The binder covered a patch of a transcriptional repressor from Mucilaginibacter made of two helical stretches and the loops beside them. This surface offered a hydrophobic centre built around a tryptophan, with acidic side chains, lysines and small hydroxyl-bearing residues nearby. The binder was a nanobody (VHH).

Target sequence: MNYQTQIHRASKSRLTEKQKEYNRVNDLIVEFINTLTDTKDAEFLWLEITKKGYKMSITSFYSRLKKLVEAGLIIKIHVANNKFVYKSTLY

Starting binder sequence: EVQLVESGGGLVQPGGSLTLSCAASGSISSLAITAWYRQAPGKKRELVAGIFRSGNPIYMDSVKGRFTISRDNAKNSVYLQMNSLRAEDTAVYYCAAEDPSSRSYMDYWGQGTLVTVSS

Predicted complex (target, then binder):
């Protein structure tokens, strides 16, 4: 077993673990939104995710919502004057 | 960076009111969120209320309708008006804020101000 093989395995394992956690938190965000029958703004959603123990900056949260909308997993709605709400694709 | 200094804590009877202030050393209007946390003895620190750069406020359910967060950009300060205080509101209250470029949850923390609600 050589040193390069060890480094490669550890690096792949670390990236997979970080990617799994990133995806898991995104899945939890979508799952939470899917429990809602109405629309909510980003700040409400951030607060609810924070209450569940998933602490992240509000800036990171906006970025995740953007990616989830682009992926078609949630819907973003413009309601007025640069105000946006989000809803489940199920309702 | 940004320093946050809380004031306005004290002893108050149940049903009473108190106003907490958080003064910032830098521009408070540029922060992504400025928030109040509290920590009661033996409990984890918990978010109480926050105000986003937009001016949009959020509140924990336990304080909705009783507490009001506000921001005065000219005074570089955020306030927490606490009405109808209860014994369970007894805690050290902390001001915290997030830099908009940060990947961290909350970048800046004050030293705290004690609120005691007791007969």
């Amino acid at each position: 077993m050589n040193y390069q093989t060890q480094i490669h395995r550890a690096s792949k394992s670390r990236l997979t673990e970080k990617q799994k956690e990133y995806n898991r938190v995104n899945d939890l965000i979508v799952e939470f939104i899917n429990t809602l029958t109405d629309t909510k703004d980003a700040e409400f959603l951030w607060l609810e995710i924070t209450k569940k123990g998933y602490k992240m900056s509000i800036t990171s949260f906006y970025s995740r919502l953007k990616k989830l909308v682009e992926a078609g997993l949630i819907i973003k709605i413009h309601v007025a004057n640069n105000k946006f709400v989000y809803k489940s694709t199920l309702y | 960076e940004v320093q946050l200094v809380e004031s306005g804590g004290g002893l108050v009877q149940p049903g009473g009111s108190l106003t907490l202030s958080c003064a910032a050393s830098g521009s408070i209007s540029s922060l992504a969120i400025t928030a109040w946390y509290r920590q009661a003895p033996g409990k984890k620190r918990e978010l109480v209320a926050g105000i986003f750069r937009s001016g949009n406020p959020i509140y924990m359910d336990s304080v909705k309708g009783r507490f009001t967060i506000s921001r005065d950009n000219a005074k570089n300060s955020v306030y927490l008006q606490m009405n109808s205080l209860r014994a369970e509101d007894t805690a050290v209250y902390y001001c915290a804020a997030e830099d908009p470029s940060s990947r961290s949850y909350m970048d800046y923390w004050g030293q705290g101000t004690l609120v005691t609600v007791s007969s």

All structures and effects on binding described here came from computational prediction, not from laboratory experiments. Residues are numbered sequentially along each chain, without an antibody numbering scheme.

At the start, the binder's Ile33, Phe52, Ile58, Tyr105 and Met106 gathered around target Trp46. Binder Asn56 hydrogen-bonded to target Asp41, framework residues Met60 and Asp61 met target Lys51, and CDR3 ran along target Ser57 to Thr59. Each mutant was made from the best binder so far, called the reference, and compared with it.

## Mutant 1: Arg103→Lys

The Arg103→Lys variant of the binder gained predicted affinity and became the reference. In CDR3, both side chains only grazed target Ser57 and Ser60, and the positive charge was conserved. Binder Ile33 picked up packing against target Ile58, but nothing at the mutated position explained the gain.

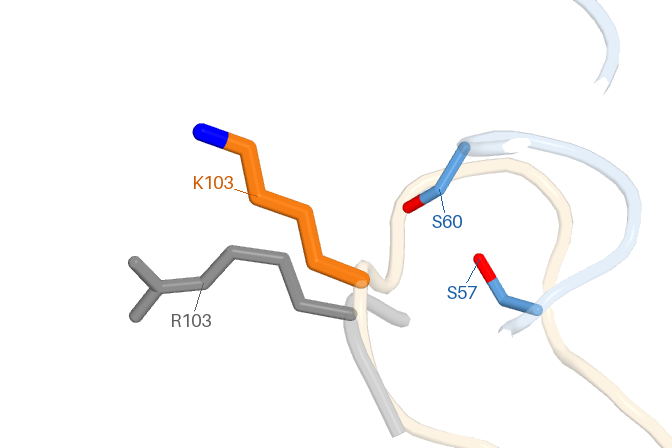
Arg103→Lys, with the old side chain in gray, the new one in orange, and target Ser57 and Ser60 in blue. Each close-up shows one of several predicted models, with close polar atoms joined by dashes; the discussion ignores those that don't recur across predictions.

## Mutant 2: Pro100→Asp

Pro100→Asp was a predicted setback and was not kept. The backbone of this CDR3 proline had hydrogen-bonded to target Thr59, which aspartate hardly reached. Binder Asp61 lost its salt bridge to target Lys51, and binder Glu98 lost its hydrogen bond to target Ser57 and its packing on target Ile58. New contacts from binder Ser102 and Tyr105 did not compensate. Proline's rigid ring may have held the loop in a useful shape.

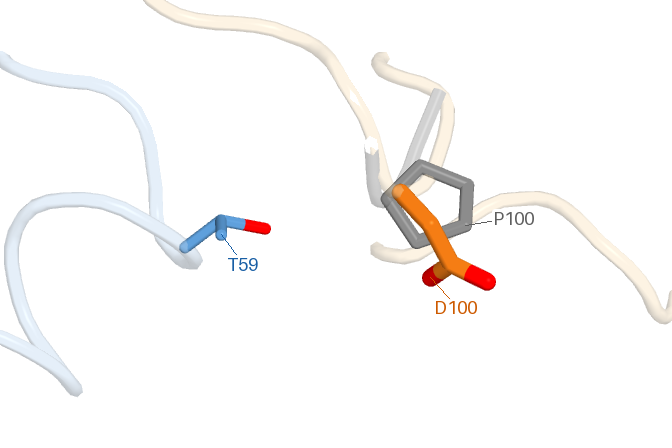
Pro100→Asp beside target Thr59.

## Mutant 3: Glu98→Tyr

With Glu98→Tyr, the modelled complex seemed far more loosely bound, so glutamate stayed. From CDR3, it had hydrogen-bonded to target Ser57 and Thr59 and to the backbone of target Ile58 and Thr59. The mutant could not be placed reliably on the target. A carboxylate is well suited to accepting bonds from backbone amides and hydroxyls, a role that a bulky ring probably could not fill.

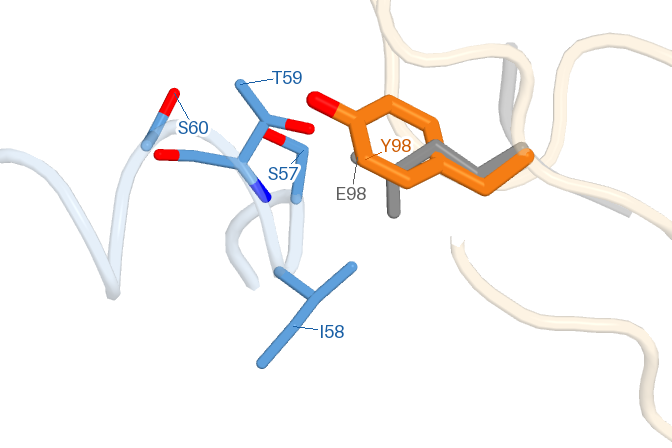
Glu98→Tyr, laid onto the reference pose, with target Ser57, Ile58, Thr59 and Ser60.

## Mutant 4: Phe52→Tyr and Ser104→Pro

When the binder took on Phe52→Tyr and Ser104→Pro, its predicted engagement with the target was severely impaired, and both were discarded. Phe52 in CDR2 had nestled against target Glu43, Trp46 and Ile58, whereas Ser104 in CDR3 only brushed target Ser57. No trustworthy arrangement emerged for the mutant. Either the added hydroxyl or proline's backbone constraint could have been responsible.

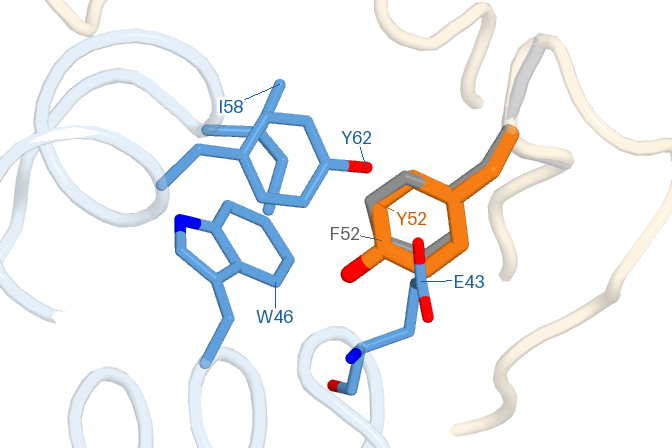
Phe52→Tyr, laid onto the reference pose, with target Glu43, Trp46, Ile58 and Tyr62.

## Mutant 5: Leu31→Phe and Lys103→Glu

The binder with Leu31→Phe and Lys103→Glu was a weaker predicted hit than the reference, which stood. Position 31 in CDR1 made no lasting contact in either form, and position 103 still only skimmed target Ser57 and Ser60. Binder Glu98 lost its hydrogen bond to target Ser57. The charge reversal may have unsettled CDR3, but the two mutations were not tested separately.

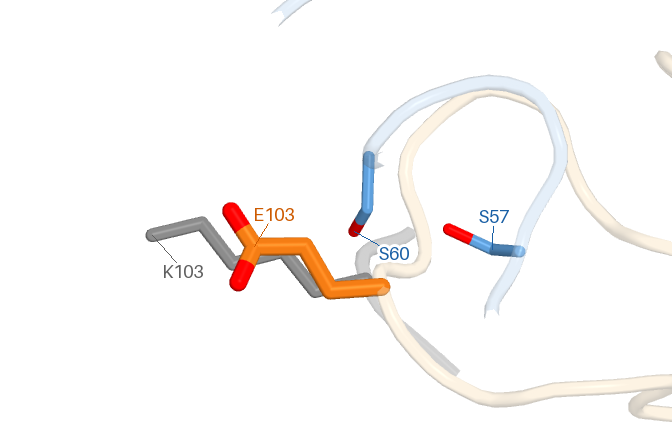
Lys103→Glu near target Ser57 and Ser60.

## Mutant 6: Tyr105→Lys

The Tyr105→Lys variant lost predicted affinity and was set aside. The CDR3 tyrosine had lain against target Trp46, Lys55 and Met56, while lysine found no stable partner. Binder Ile58 and Glu98 also shed contacts, although binder Ser102 gained a backbone hydrogen bond to target Ser57. A broad ring probably suited this patch better than a flexible, positive chain near a target lysine.

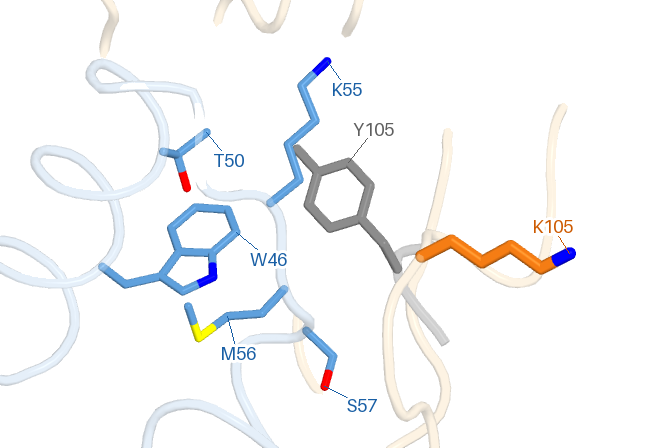
Tyr105→Lys with target Trp46, Thr50, Lys55, Met56 and Ser57.

## Mutant 7: Asn56→Arg and Ile58→Val

Together, Asn56→Arg and Ile58→Val were a large predicted improvement, and this CDR2 double mutant became the reference. Asparagine had hydrogen-bonded to target Asp41 and Glu43. Arginine instead formed a salt bridge with the first and rested against the second, bringing a complementary charge to an acidic patch.

The smaller valine kept contact with target Glu43 and Leu47 but no longer reached target Trp46. Binder Glu98 also gave up its hydrogen bonds to target Ser57 and the Thr59 backbone, along with its packing on target Ile58. The salt bridge was a plausible source of the gain, though this mutant alone could not assign credit.

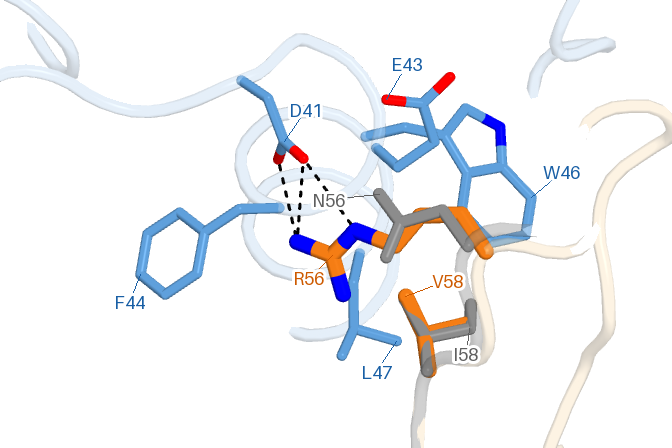
Asn56→Arg and Ile58→Val with target Asp41, Glu43, Phe44, Trp46 and Leu47.

## Mutant 8: Glu98→Tyr

With Glu98→Tyr in the new reference, the computed complex seemed far more loosely bound, and the mutation was dropped. By now glutamate only leaned on target Ser57 and hydrogen-bonded to the backbone of target Ile58, yet replacing it again left the binder without a dependable placement. The remaining backbone bond may therefore have been an important one.

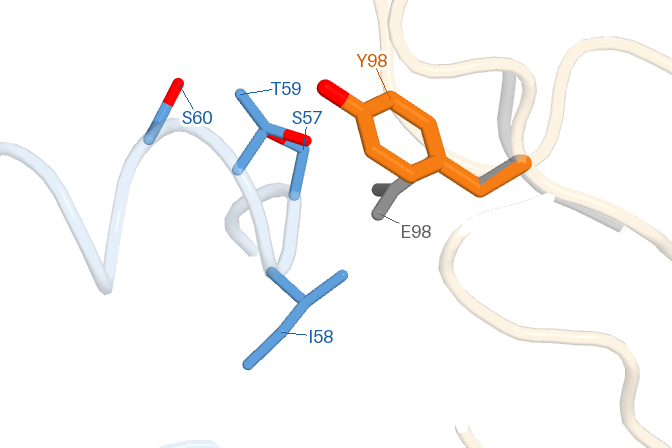
Glu98→Tyr, superimposed on the reference pose, beside target Ser57 to Ser60.

## Mutant 9: Ile33→Leu and Tyr105→Trp

When the binder took on Ile33→Leu and Tyr105→Trp, its predicted engagement was enhanced, and both were carried forward. In CDR1, leucine retained isoleucine's contact with target Trp46 but not with target Ile58. Tryptophan covered target Lys55 and Met56, as tyrosine had in the reference. Its larger ring might have buried more of their nonpolar surface, but no new partner appeared, and neither mutation could be credited alone.

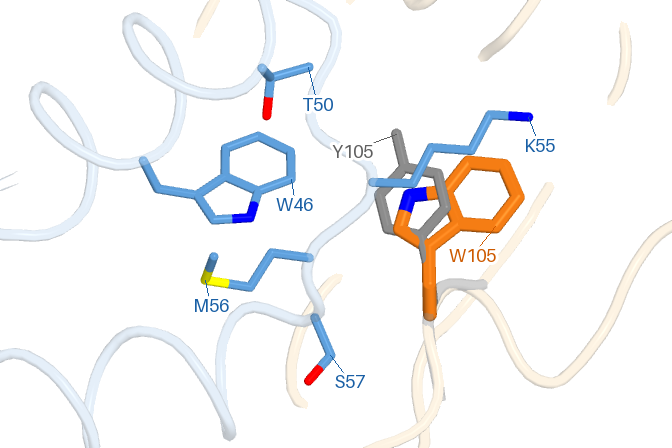
Tyr105→Trp with target Trp46, Thr50, Lys55, Met56 and Ser57.

## Mutant 10: Phe52→Tyr

The binder with Phe52→Tyr alone was a far weaker predicted hit than the reference, so phenylalanine remained. Its packing against target Glu43, Trp46 and Ile58 gave way to an uncertain binding geometry. This time a single hydroxyl was the only difference, suggesting that the site lacked either room or a hydrogen-bonding partner for it.

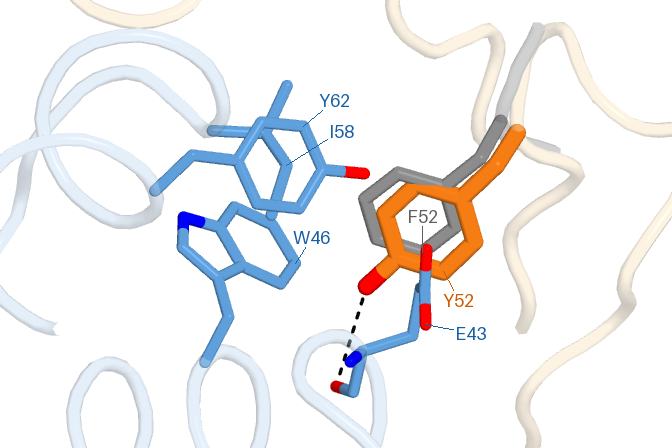
Phe52→Tyr among target Glu43, Trp46, Ile58 and Tyr62.

## Mutant 11: Phe52→Tyr and Tyr59→His

The variant carrying Phe52→Tyr and Tyr59→His lost a great deal of predicted affinity and was not retained. Tyr59 in CDR2 had made only glancing contact with target Leu47, and the mutant gave no reliable complex to inspect. Because Phe52→Tyr had sufficed for a large loss, the histidine's own effect remained unknown.

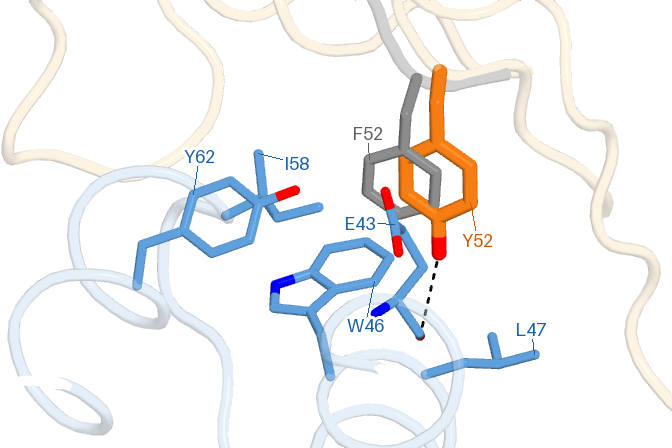
Phe52→Tyr with target Glu43, Trp46, Leu47, Ile58 and Tyr62.

## Mutant 12: Glu98→Ile

Glu98→Ile was a major predicted setback, leaving the reference unchanged. Glutamate had touched target Ser57 and bonded to the backbone of target Ile58, whereas the mutant had no well-defined position on the target. Isoleucine's side chain cannot form hydrogen bonds, so the earlier losses with tyrosine probably reflected more than bulk.

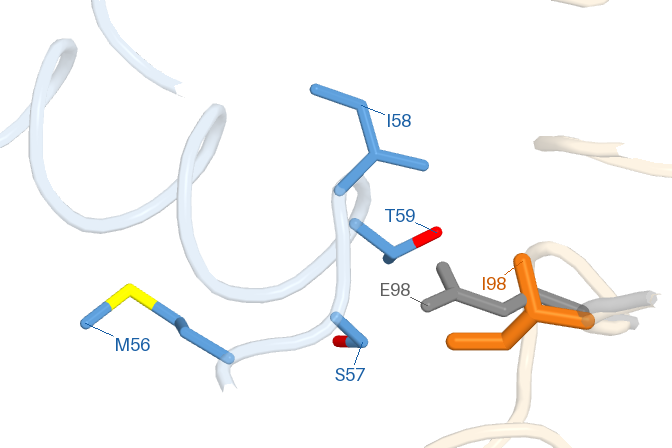
Glu98→Ile, laid onto the reference pose, with target Met56, Ser57, Ile58 and Thr59.

## Mutant 13: Arg56→Asn

With Arg56→Asn, the modelled complex seemed more loosely bound, and arginine was kept. Restoring the original residue exchanged the salt bridge to target Asp41 for a hydrogen bond and removed the packing against target Glu43. This reversion isolated a contribution from arginine, although it did not establish that arginine accounted for the whole gain in mutant 7.

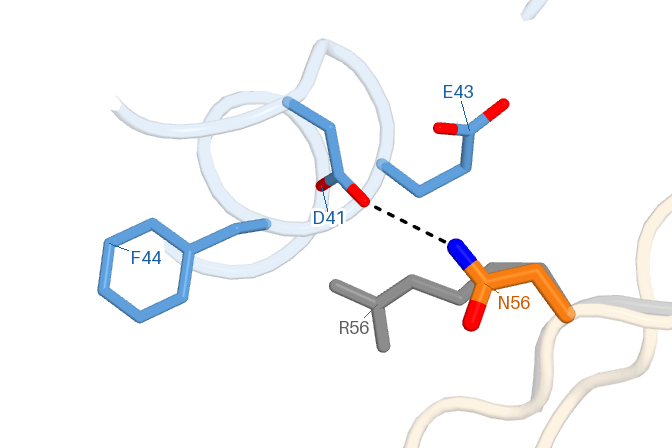
Arg56→Asn beside target Asp41, Glu43 and Phe44.

## Mutant 14: Glu98→Asp

Once the binder took on Glu98→Asp, its engagement was predicted to be greatly impaired, and the reference stood. Aspartate preserved the charge, the contact with target Ser57 and the hydrogen bond to the backbone of target Ile58. Only the packing of binder Val58 against target Glu43 disappeared, so the contacts did not explain a loss this large. Perhaps the shorter side chain reached its partner only by straining the loop or shifting the binder.

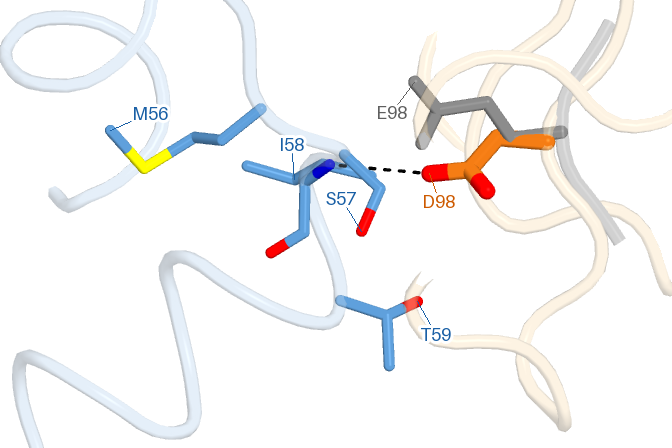
Glu98→Asp with target Met56, Ser57, Ile58 and Thr59.

## Mutant 15: Phe52→Trp and Ser102→Thr

The binder with Phe52→Trp and Ser102→Thr was a much weaker predicted hit than the reference and went no further. Ser102 in CDR3 had scarcely met target Thr59, and the mutant's placement was too uncertain to interpret. Tryptophan may have overfilled phenylalanine's space among target Glu43, Trp46 and Ile58, though an effect of threonine could not be excluded.

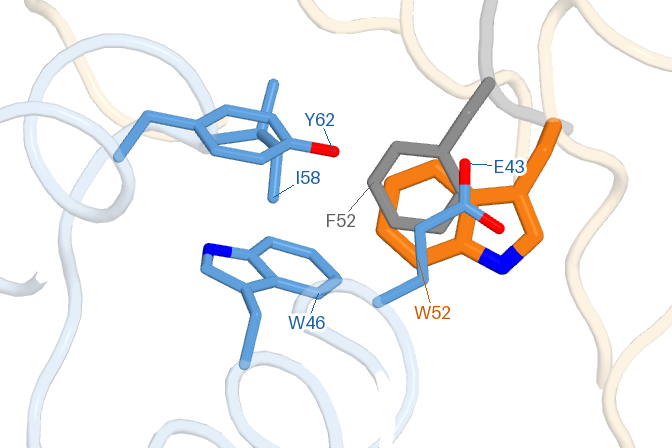
Phe52→Trp among target Glu43, Trp46, Ile58 and Tyr62.

## Mutant 16: Phe52→Ile and Val58→Leu

The variant with Phe52→Ile and Val58→Leu suffered a large drop in predicted affinity, and neither mutation was adopted. Isoleucine still touched target Glu43 but lost target Trp46 and Ile58. Leucine added target Trp46 to valine's contacts, and binder Arg56 traded packing against target Glu43 for a salt bridge with it. Losing the flat aromatic ring plausibly outweighed these additions, although the two mutations were not separated.

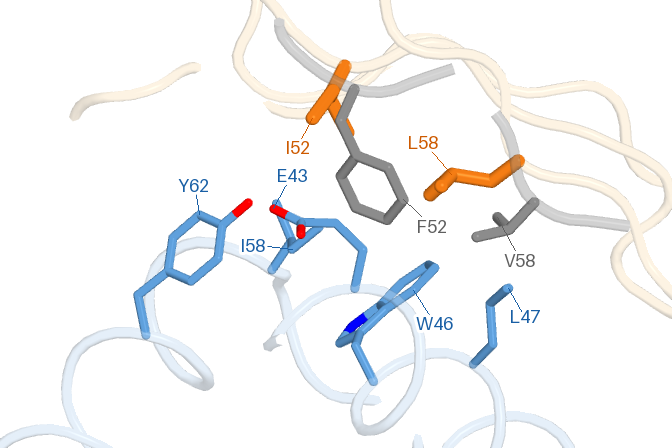
Phe52→Ile and Val58→Leu with target Glu43, Trp46, Leu47, Ile58 and Tyr62.

## Mutant 17: Tyr59→Phe

Tyr59→Phe was predicted to be a wash, so the reference kept its tyrosine. Both rings made only marginal contact with target Leu47, and the hydroxyl apparently contributed little at this edge of the interface.

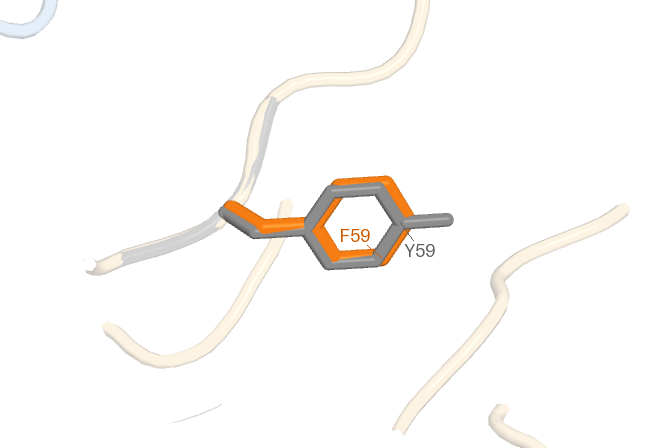
Tyr59→Phe, with no target residue close enough to be drawn.

## The resulting binder

The best design overall was mutant 9, which carried Ile33→Leu, Asn56→Arg, Ile58→Val, Arg103→Lys and Tyr105→Trp. It was predicted to bind far better than the starting nanobody, and its interface was modelled with confidence.

Final binder sequence: EVQLVESGGGLVQPGGSLTLSCAASGSISSLALTAWYRQAPGKKRELVAGIFRSGRPVYMDSVKGRFTISRDNAKNSVYLQMNSLRAEDTAVYYCAAEDPSSKSWMDYWGQGTLVTVSS

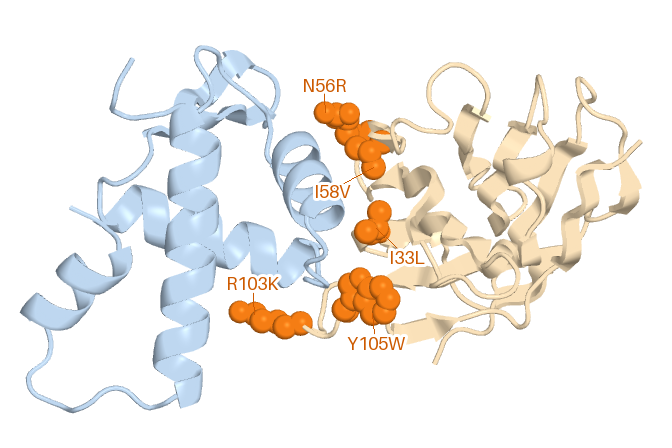
The whole final complex, with the target in pale blue, the binder in pale orange and the side chains that differ from the start as orange spheres.

Above all, the predictions favored keeping two binder residues: phenylalanine at 52, against target Glu43, Trp46 and Ile58, and glutamate at 98, reaching the backbone of target Ile58. Exact fit appeared to matter at both, since even their close relatives, tyrosine and aspartate, brought large predicted losses.

Around these anchors, the predictions favored arginine at binder position 56 to pair with target Asp41, and an aromatic ring at 105 to cover target Lys55 and Met56. Binder Trp105 was supported only together with Leu33, and binder Val58 only together with Arg56. Lysine was preferred to arginine at 103, for unclear reasons. In the framework, binder Leu47 met target Trp46, and binder Met60 and Asp61 engaged target Lys51, though none of these was varied.

The predictions argued against making binder position 52 larger, more polar or nonaromatic, although tryptophan and isoleucine were tried only alongside other mutations. They also disfavored shortening Glu98 or removing its carboxylate, replacing Pro100 with aspartate, and putting lysine in place of the ring at 105.